A tyrosine on a helix, with a methionine one turn away and loops alongside, marks the site on this target, a bacterial CBS domain-containing protein. The binder is an antibody Fv. Every structure here is computed, and every effect on binding is a prediction drawn from those structures, not a measurement.

The target: MLVENVMTPKEKLIVISPMSTVREALKLMKEHKVRSVIVDKNTEDGAYGLLTFKNILQSIVAEDGDIDLLNVYDIATTPAFSVSAKLDVKYAAKMMVQNSIKRLLVIDNNELYGILTMTDIIGILMDSVE

The starting Fv: VH: QVQLQQSGAELVKPGASVKLSCKASGYTFTDAYMYWVKQRPGQGLEWIGEIDPKKDKTNFNEKFKSKATLTVDKSSSTAYMQLSSLTSEDSAVYYCTRGFLLDYWGQGTLVTVSA VL: DIQMTQSPASLSVSVGETVTITCRASENVGISLAWYQQKQGKSPQLLVYAVNLLMDGVPSRFSGSGSGTQYSLKINSLQSEDFGSYYCQHNYRDPWTFGGGTKLEIK

The predicted pose of the binder on its target:
């Protein structure tokens, strides 16, 4: 089974500019009821990032960051961890477990195709159980 | 267990074509992409291209796009590579290999182009 | 195209020694880096993927490391079955390319 068969496709993802403020990111996450957003590339040759509740908790709550002065690029994980859509899910799962990664962007040839989560993989297993 | 069984050695003349086969077993053939790799003595390894056996779609290293044609036969779980307009530069061992990580390899097929 | 520069090209070492093979990418390939072992007269075999994840059955004396453009494969306490050629490879973007190889020979 390939990552492309399990992933959340990019059409369902929320993407934010790295130049947005953390306040703007929080509003977007609240509006769409999501716990992570994809951080767009700054340039054609740049990398996608990921902004999660963990990033915000650490930088804003734990470290008293200012949501109006910090931008998404200041706190997001960039480059985000990624895998190919063509990768066997078994290897993606091993990468996630071995490195304690909950979310992988799905990127081929520097184009975003989706996101793979541990929940996506477990969801397939749960659907196979009667 | 996953196995990729490749066709036997080929001795061919310049300008001819050859069709190499790779029979897969031990997994569902359409669950993984098939890849082809060229190895010349002392020249290392070159990625030729890929085929998605489910969608019958190919993608090539531009260097090989006019040289190689990739096809599959789902009913026999067999992948094929045809090499056209052969020259001495095409003399090599050609491998089929499975999946994005190239995790299983065939035994290789030696192609010798000789006048 | 991303060039993979592998060094050394060959190395003569004794059983029990520690070996490090390096691979430099001309561009950042992130975690899209694998190592293959090819014993004389055999097909390549996947040894390490995603920089540092060992395939099942690969001894723990092998380890991969690196990031960005600099990567290494280390073999601690070399065994007689470890002799052969080693190739790094990226699958970050098309076309995928391999390093030139490192031939590991018994001294």
């Amino acid at each position: 089974m390939l990552v492309e068969n399990v992933m959340t496709p990019k059409e369902k993802l929320i993407v934010i500019s790295p130049m947005s403020t953390v306040r703007e990111a929080l509003k977007l996450m609240k509006e769409h009821k999501v716990r992570s957003v994809i951080v767009d590339k700054n340039t054609e040759d740049g990398a996608y990032g990921l902004l999660t509740f963990k990033n915000i908790l650490q930088s804003i709550v734990a470290e008293d960051g200012d949501i109006d002065l910090l931008n998404v690029y200041d706190i997001a994980t960039t480059p985000a961890f990624s895998v190919s859509a063509k990768l066997d899910v078994k290897y993606a799962a091993k990468m996630m477990v071995q490195n304690s990664i909950k979310r992988l962007l799905v990127i081929d040839n520097n184009e975003l195709y989706g996101i793979l989560t541990m929940t996506d993989i477990i969801g397939i297993l749960m659907d196979s159980v009667e | 267990q996953v196995q990729l069984q490749q066709s036997g050695a080929e001795l061919v003349k310049p300008g001819a074509s050859v069709k190499l086969s790779c029979k897969a077993s031990g997994y569902t053939f359409t669950d993984a992409y098939m890849y082809w790799v060229k190895q010349r003595p002392g020249q290392g390894l070159e990625w030729i291209g890929e085929i998605d056996p489910k969608k019958d779609k190919t993608n090539f290293n531009e260097k090989f796009k006019s040289k190689a044609t990739l096809t599959v036969d789902k009913s026999s779980s067999t992948a094929y590579m045809q090499l056209s307009s052969l020259t001495s530069e095409d003399s090599a061992v050609y491998y089929c290999t499975r999946g994005f990580l190239l995790d299983y390899w065939g035994q290789g097929t030696l192609v010798t182009v000789s006048a | 195209d991303i060039q993979m520069t592998q060094s050394p090209a060959s190395l003569s070492v004794s059983v029990g020694e520690t070996v490090t093979i390096t691979c430099r990418a001309s561009e950042n390939v992130g975690i899209s880096l694998a190592w293959y072992q090819q014993k004389q007269g055999k097909s390549p075999q996947l040894l390490v993927y995603a920089v540092n994840l060992l395939m099942d059955g690969v001894p723990s004396r092998f380890s991969g490391s690196g990031s960005g453009t600099q990567y290494s494969l280390k073999i601690n306490s070399l065994q007689s079955e470890d002799f052969g050629s080693y190739y790094c490879q990226h699958n970050y973007r098309d076309p995928w390319t391999f390093g030139g190889g490192t031939k590991l020979e018994i001294k």

Numbering runs sequentially along each chain rather than by an antibody scheme. Binder residues carry VH or VL, and all others are the target's. Each mutant is built on the best design so far and compared with it.

What does VH D31F/Y33V do, given that VH D31 grazes L2 and VH Y33 lies against L2 and K86? It is predicted to destabilize the complex greatly. VH F31 still only grazes L2, while VH V33, probably too short, holds no steady contact.

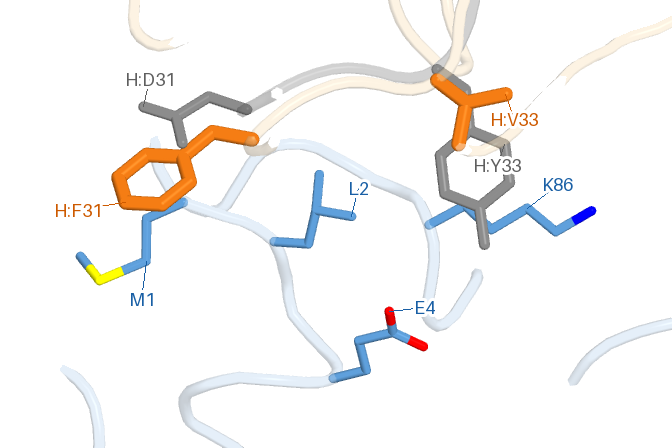
VH D31F/Y33V beside target L2, E4 and K86, with old side chains gray, new ones orange and target residues blue. Each close-up shows one of several predicted models, with close polar atoms joined by dashes; the discussion ignores those that don't recur across predictions.

In CDR-H3, VH F100 rests on S84, K86 and L87, and VH L101 on L87 and Y91. How does VH F100L/L101W fare? The prediction is a large destabilization. The model cannot place the binder reliably, so there are no new contacts to explain it.

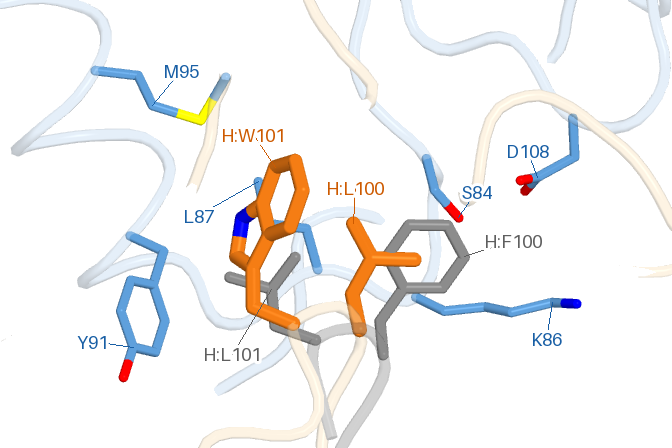
VH F100L/L101W with target S84, K86, L87 and Y91.

What if VH F100H accompanies VL R93Y, whose arginine touches N109? The pair is predicted to destabilize the complex. The binder shifts: VH H100 keeps S84 and L87 but not K86, VL Y93 meets N110, and the VH E50 salt bridge to K86 breaks. Histidine may suit this partly greasy spot less well.

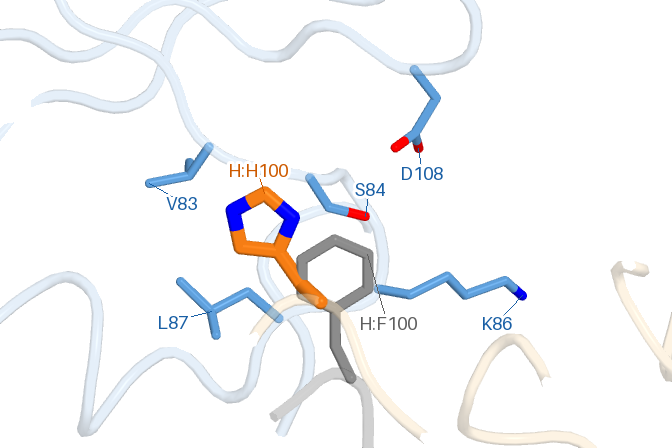
VH F100H with target S84, K86 and L87.

VH Y33 touches L2 and K86, and VH D103 hydrogen-bonds to Y91, so what follows from VH Y33F/D103S? A sharp drop in stability is predicted. VH F33 keeps only K86, and VH S103 lets go of Y91, plausibly for want of reach and charge.

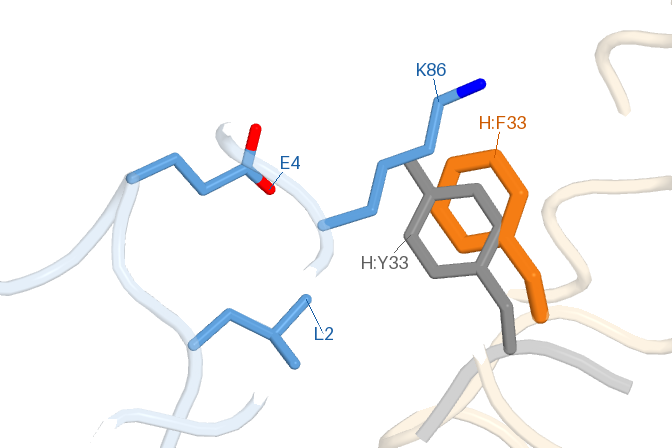
VH Y33F with target L2, E4 and K86.

And VL Y49S/L53I, where the framework tyrosine leans on Y91 and the leucine on M95 and Q98? This mutant is predicted to be far less stable in complex. VL S49 loses Y91 and VL I53 loses M95. A new hydrogen bond from VL N52 to Q98 apparently cannot repay the lost cover on the helix.

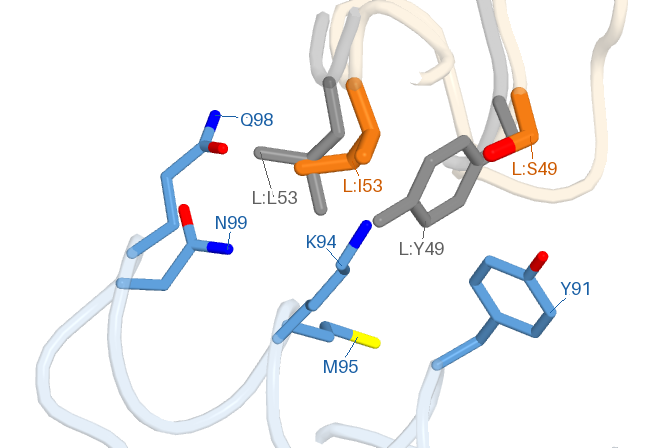
VL Y49S/L53I with target Y91, M95 and Q98.

VH Y35 brushes K86, and VL I31 touches M95. What comes of VH Y35W/I31F, the second replacement being in VL? The complex is predicted to be destabilized. VL F31 adds F81, but VH W35 finds no steady partner and VH F100 slips off L87. The bulky tryptophan may disturb its neighbors.

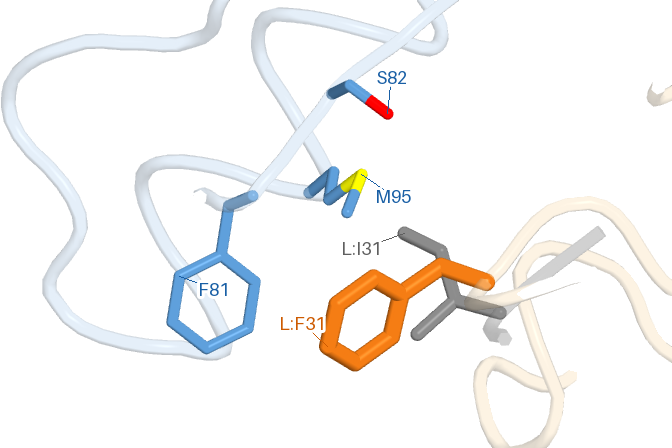
VL I31F with target F81 and M95.

How about VH Y33F/F100M, at the two rings that flank K86? Predicted stability falls. Both new side chains keep their predecessors' partners, so the contacts do not explain the loss.

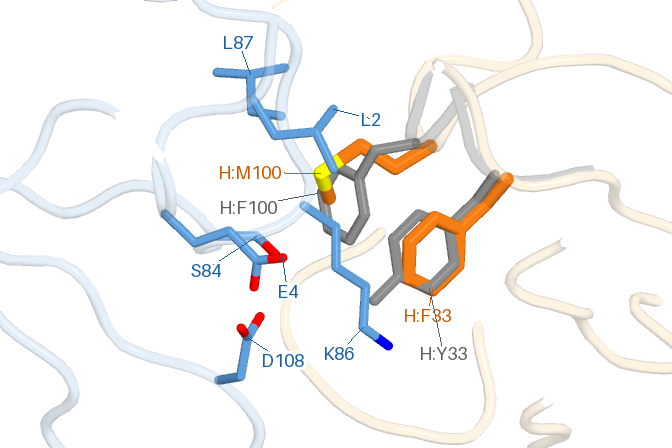
VH Y33F/F100M with target L2, S84, K86 and L87.

VH L101 and VL Y49 both touch Y91. What happens with VH L101F and VL Y49F? They are predicted to destabilize the complex. VL F49 keeps Y91 and adds K94, while VH F101 retains only L87, perhaps because a rigid ring fits differently from leucine.

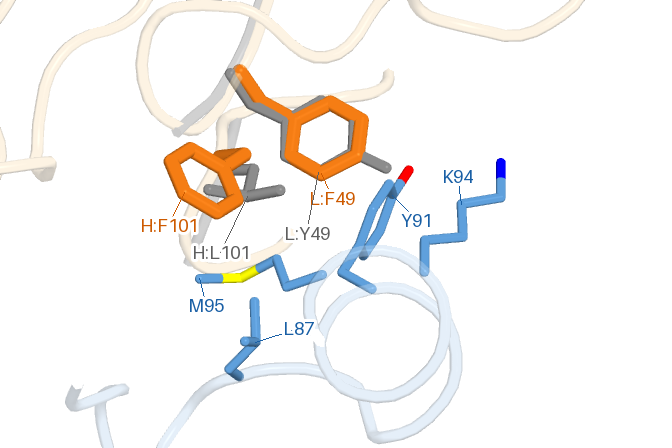
VH L101F and VL Y49F with target L87, Y91 and K94.

In CDR-L1, VL G30 has no steady partner and VL I31 touches M95. What does VL G30Q/I31W bring? It is predicted to stabilize the complex, and both replacements are carried forward. VL Q30 reaches P79, and VL W31 spreads over A80, F81 and M95, likely burying more nonpolar surface.

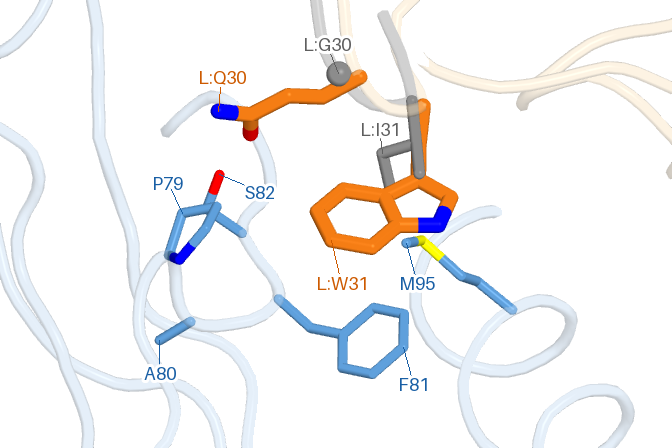
VL G30Q/I31W with target P79, A80, F81 and M95.

What about VH Y33Q/F100Q, putting amides where rings meet L2, S84, K86 and L87? Destabilization is the prediction. VH Q100 keeps its partners and hydrogen-bonds to S84, but VH Q33 loses L2 and the VH E50 salt bridge goes. The rings probably shelter the hydrocarbon stem of K86 better.

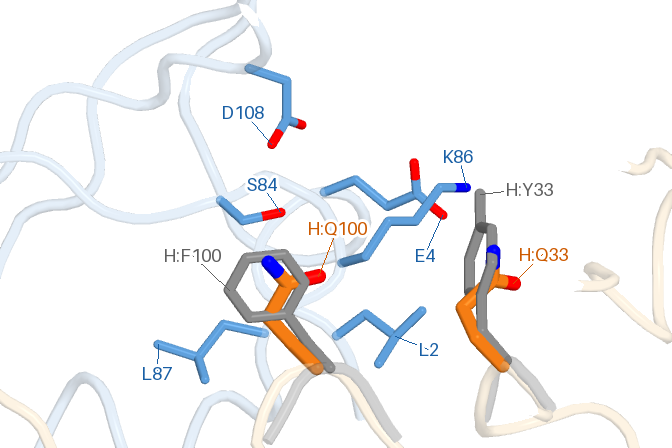
VH Y33Q/F100Q with target L2, S84, K86 and L87.

VL Y92 and VL R93 now only skim N109. Where does VL Y92L/R93Q lead? Predicted stability is about unchanged, and the pair is not kept. The new side chains also just skim N109, so little seems to be gained or lost.

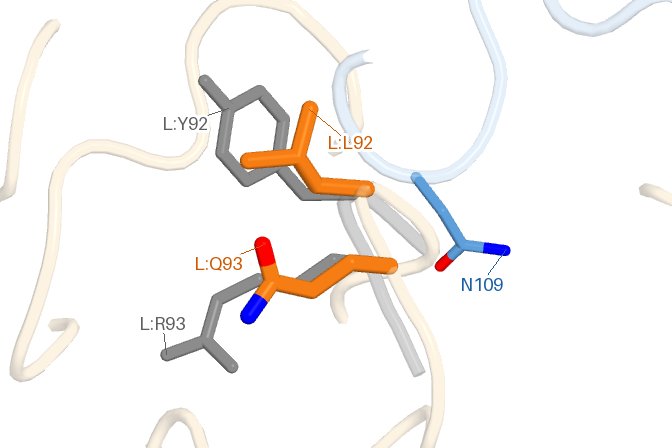
VL Y92L/R93Q with target N109.

What does VH E50G/D103E do, when VH E50 forms a salt bridge with K86 and VH D103 a hydrogen bond with Y91? The complex is predicted to be about as stable as before, and neither replacement is kept. Both bonds vanish, though VH E103 still touches Y91, and VL R93 and VL D94 settle against N109. Those bonds may be worth little, or the gains may offset them.

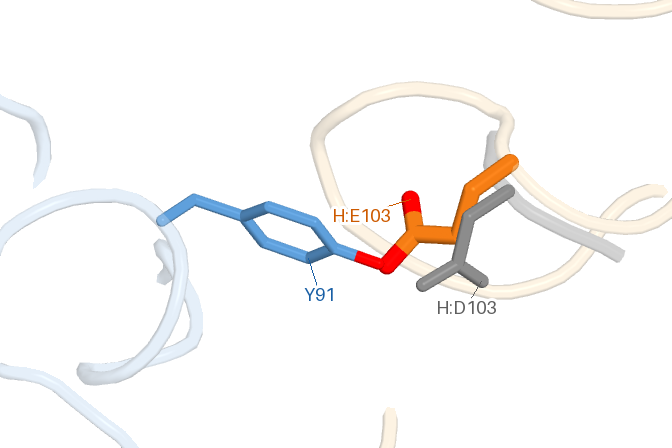
VH D103E with target Y91.

VL S32 has no steady contact, and VL M55 lies against Y91. What is the effect of VL S32F/M55E? Together they are predicted to stabilize the complex, giving a new best design so far. VL F32 covers S82, V83 and S84, VL E55 adds a hydrogen bond to Y91, and VL Y92 now bonds to N110. Filling vacant space and pairing the tyrosine's hydroxyl could both contribute.

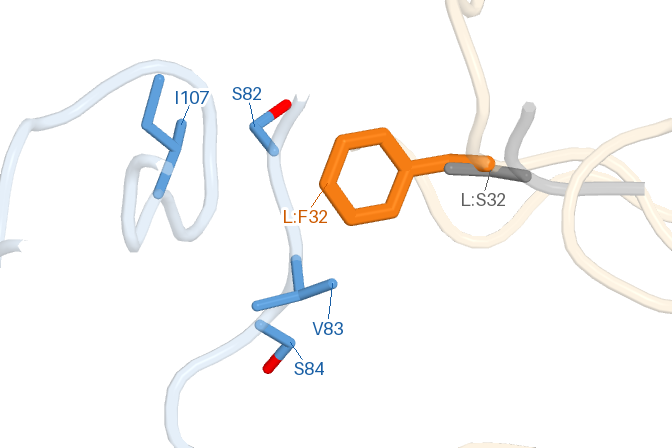
VL S32F with target S82, V83 and S84.

With VH L101 on L87 and Y91, and VL Y92 bonded to N110, how do VH L101F and VL Y92K fare? A less stable complex is predicted. VH F101 gains M95, but VL W31 loses it, VL F32 leaves S82 and S84, and VL K92 holds nothing steadily. The phenylalanine may crowd CDR-L1, or the lysine may fail to support it.

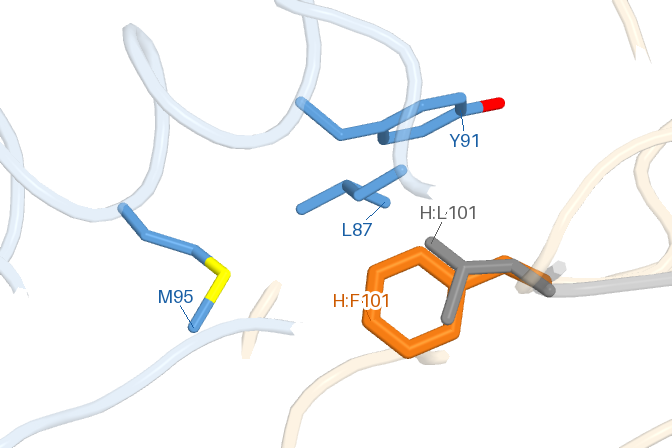
VH L101F with target L87, Y91 and M95.

And VL N52S/Y92L, replacing an asparagine with no steady contact and the tyrosine bonded to N110? This pair is predicted to stabilize the complex and is carried forward. VL S52 stays free, while VL L92 touches N110 and makes a backbone-to-backbone hydrogen bond with N109. VL Q30 gains A47, and VL W31 bonds to the P79 backbone. The loops may seat better, but VL Y92L brought no predicted gain with its earlier partner, so context or VL S52 may matter.

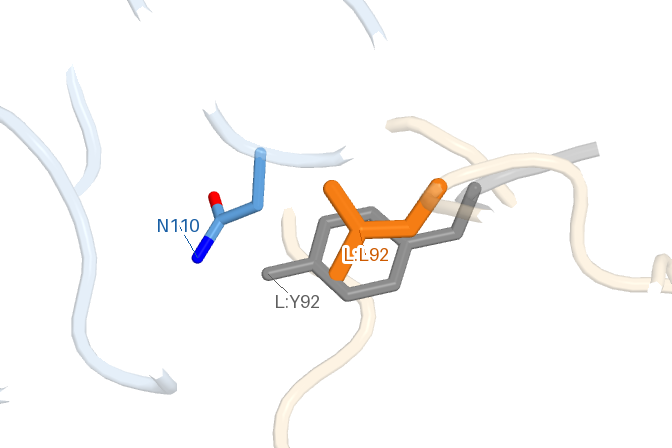
VL Y92L with target N110.

VL W31 now bonds to the backbone of P79 and A80 and covers P79, F81 and M95, while VL D94 makes a backbone hydrogen bond with N109. What of VL W31Q/D94G? It is predicted to destabilize the complex severely. VL G94 keeps its bond, but VL Q31 retains only F81. Losing the indole is the likelier cause, though glycine could also loosen CDR-L3.

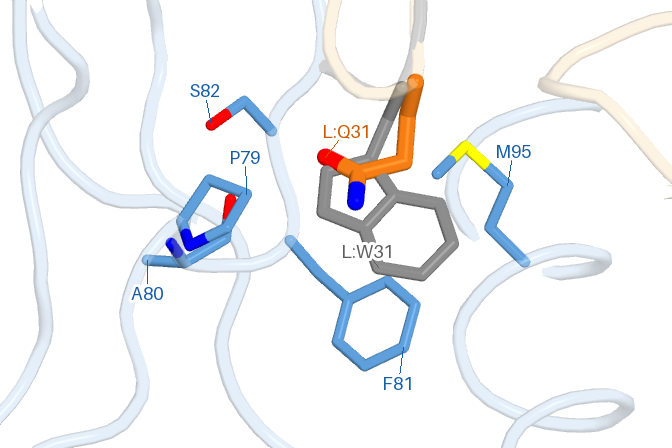
VL W31Q with target P79, A80, F81 and M95.

What happens with VL F32I/E55P, when VL F32 covers S82 and V83 and VL E55 bonds to Y91? Predicted stability drops steeply. VL I32 scarcely reaches S82, VL P55 loses Y91, and VL W31 gives up M95 and its bonds to the target backbone. The neighboring CDR-L1 rings may brace each other.

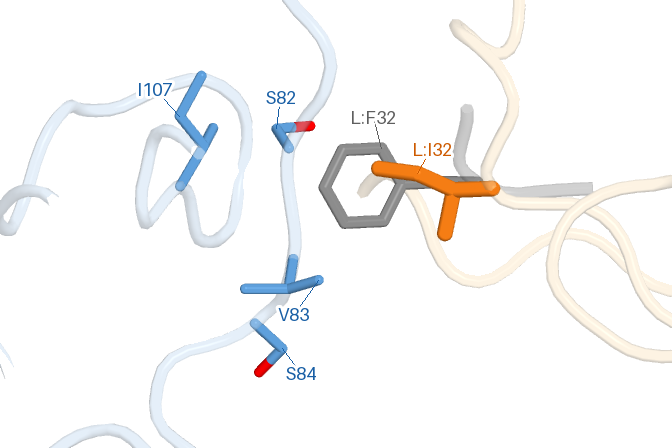
VL F32I with target S82, V83 and S84.

The best design overall carries VL G30Q/I31W/S32F/N52S/M55E/Y92L with VH unchanged. Its modelled interface is confident, and its complex is predicted to be far more stable than the starting one.

Its sequence: VH: QVQLQQSGAELVKPGASVKLSCKASGYTFTDAYMYWVKQRPGQGLEWIGEIDPKKDKTNFNEKFKSKATLTVDKSSSTAYMQLSSLTSEDSAVYYCTRGFLLDYWGQGTLVTVSA VL: DIQMTQSPASLSVSVGETVTITCRASENVQWFLAWYQQKQGKSPQLLVYAVSLLEDGVPSRFSGSGSGTQYSLKINSLQSEDFGSYYCQHNLRDPWTFGGGTKLEIK

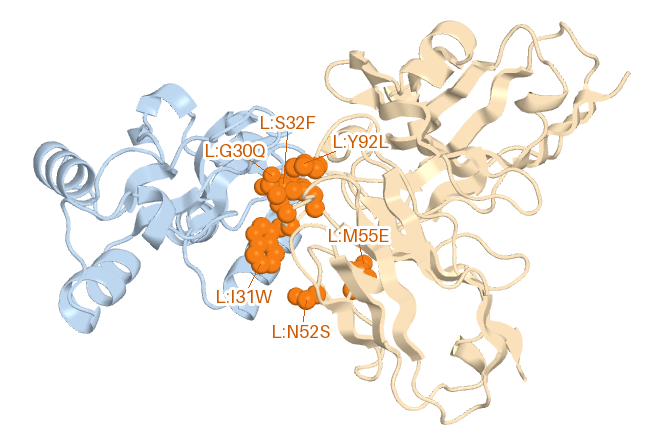
The whole final complex, with the target pale blue, the binder pale orange and side chains that differ from the start as orange spheres.

So what does this target want? Replacements came in pairs, so lessons about single positions are inferences. The predictions favor large aromatics at VL 31 and VL 32, covering P79 through V83 and M95, with glutamine at VL 30 beside them. Around Y91 they favor VH L101 and VL Y49 for nonpolar contact, and acids at VL 55 and VH 103 for its hydroxyl. VL L53 covers M95 and Q98, and VL L92 sits against N110.

At K86, the predictions favor keeping the rings of VH Y33 and VH F100, since every mutant altering either fared worse, whereas the VH E50 salt bridge appears more negotiable. They argue against shrinking these aromatics or making them polar, against bulkier rings at VH 35 and VH 101, and against trading broad contact for an extra hydrogen bond.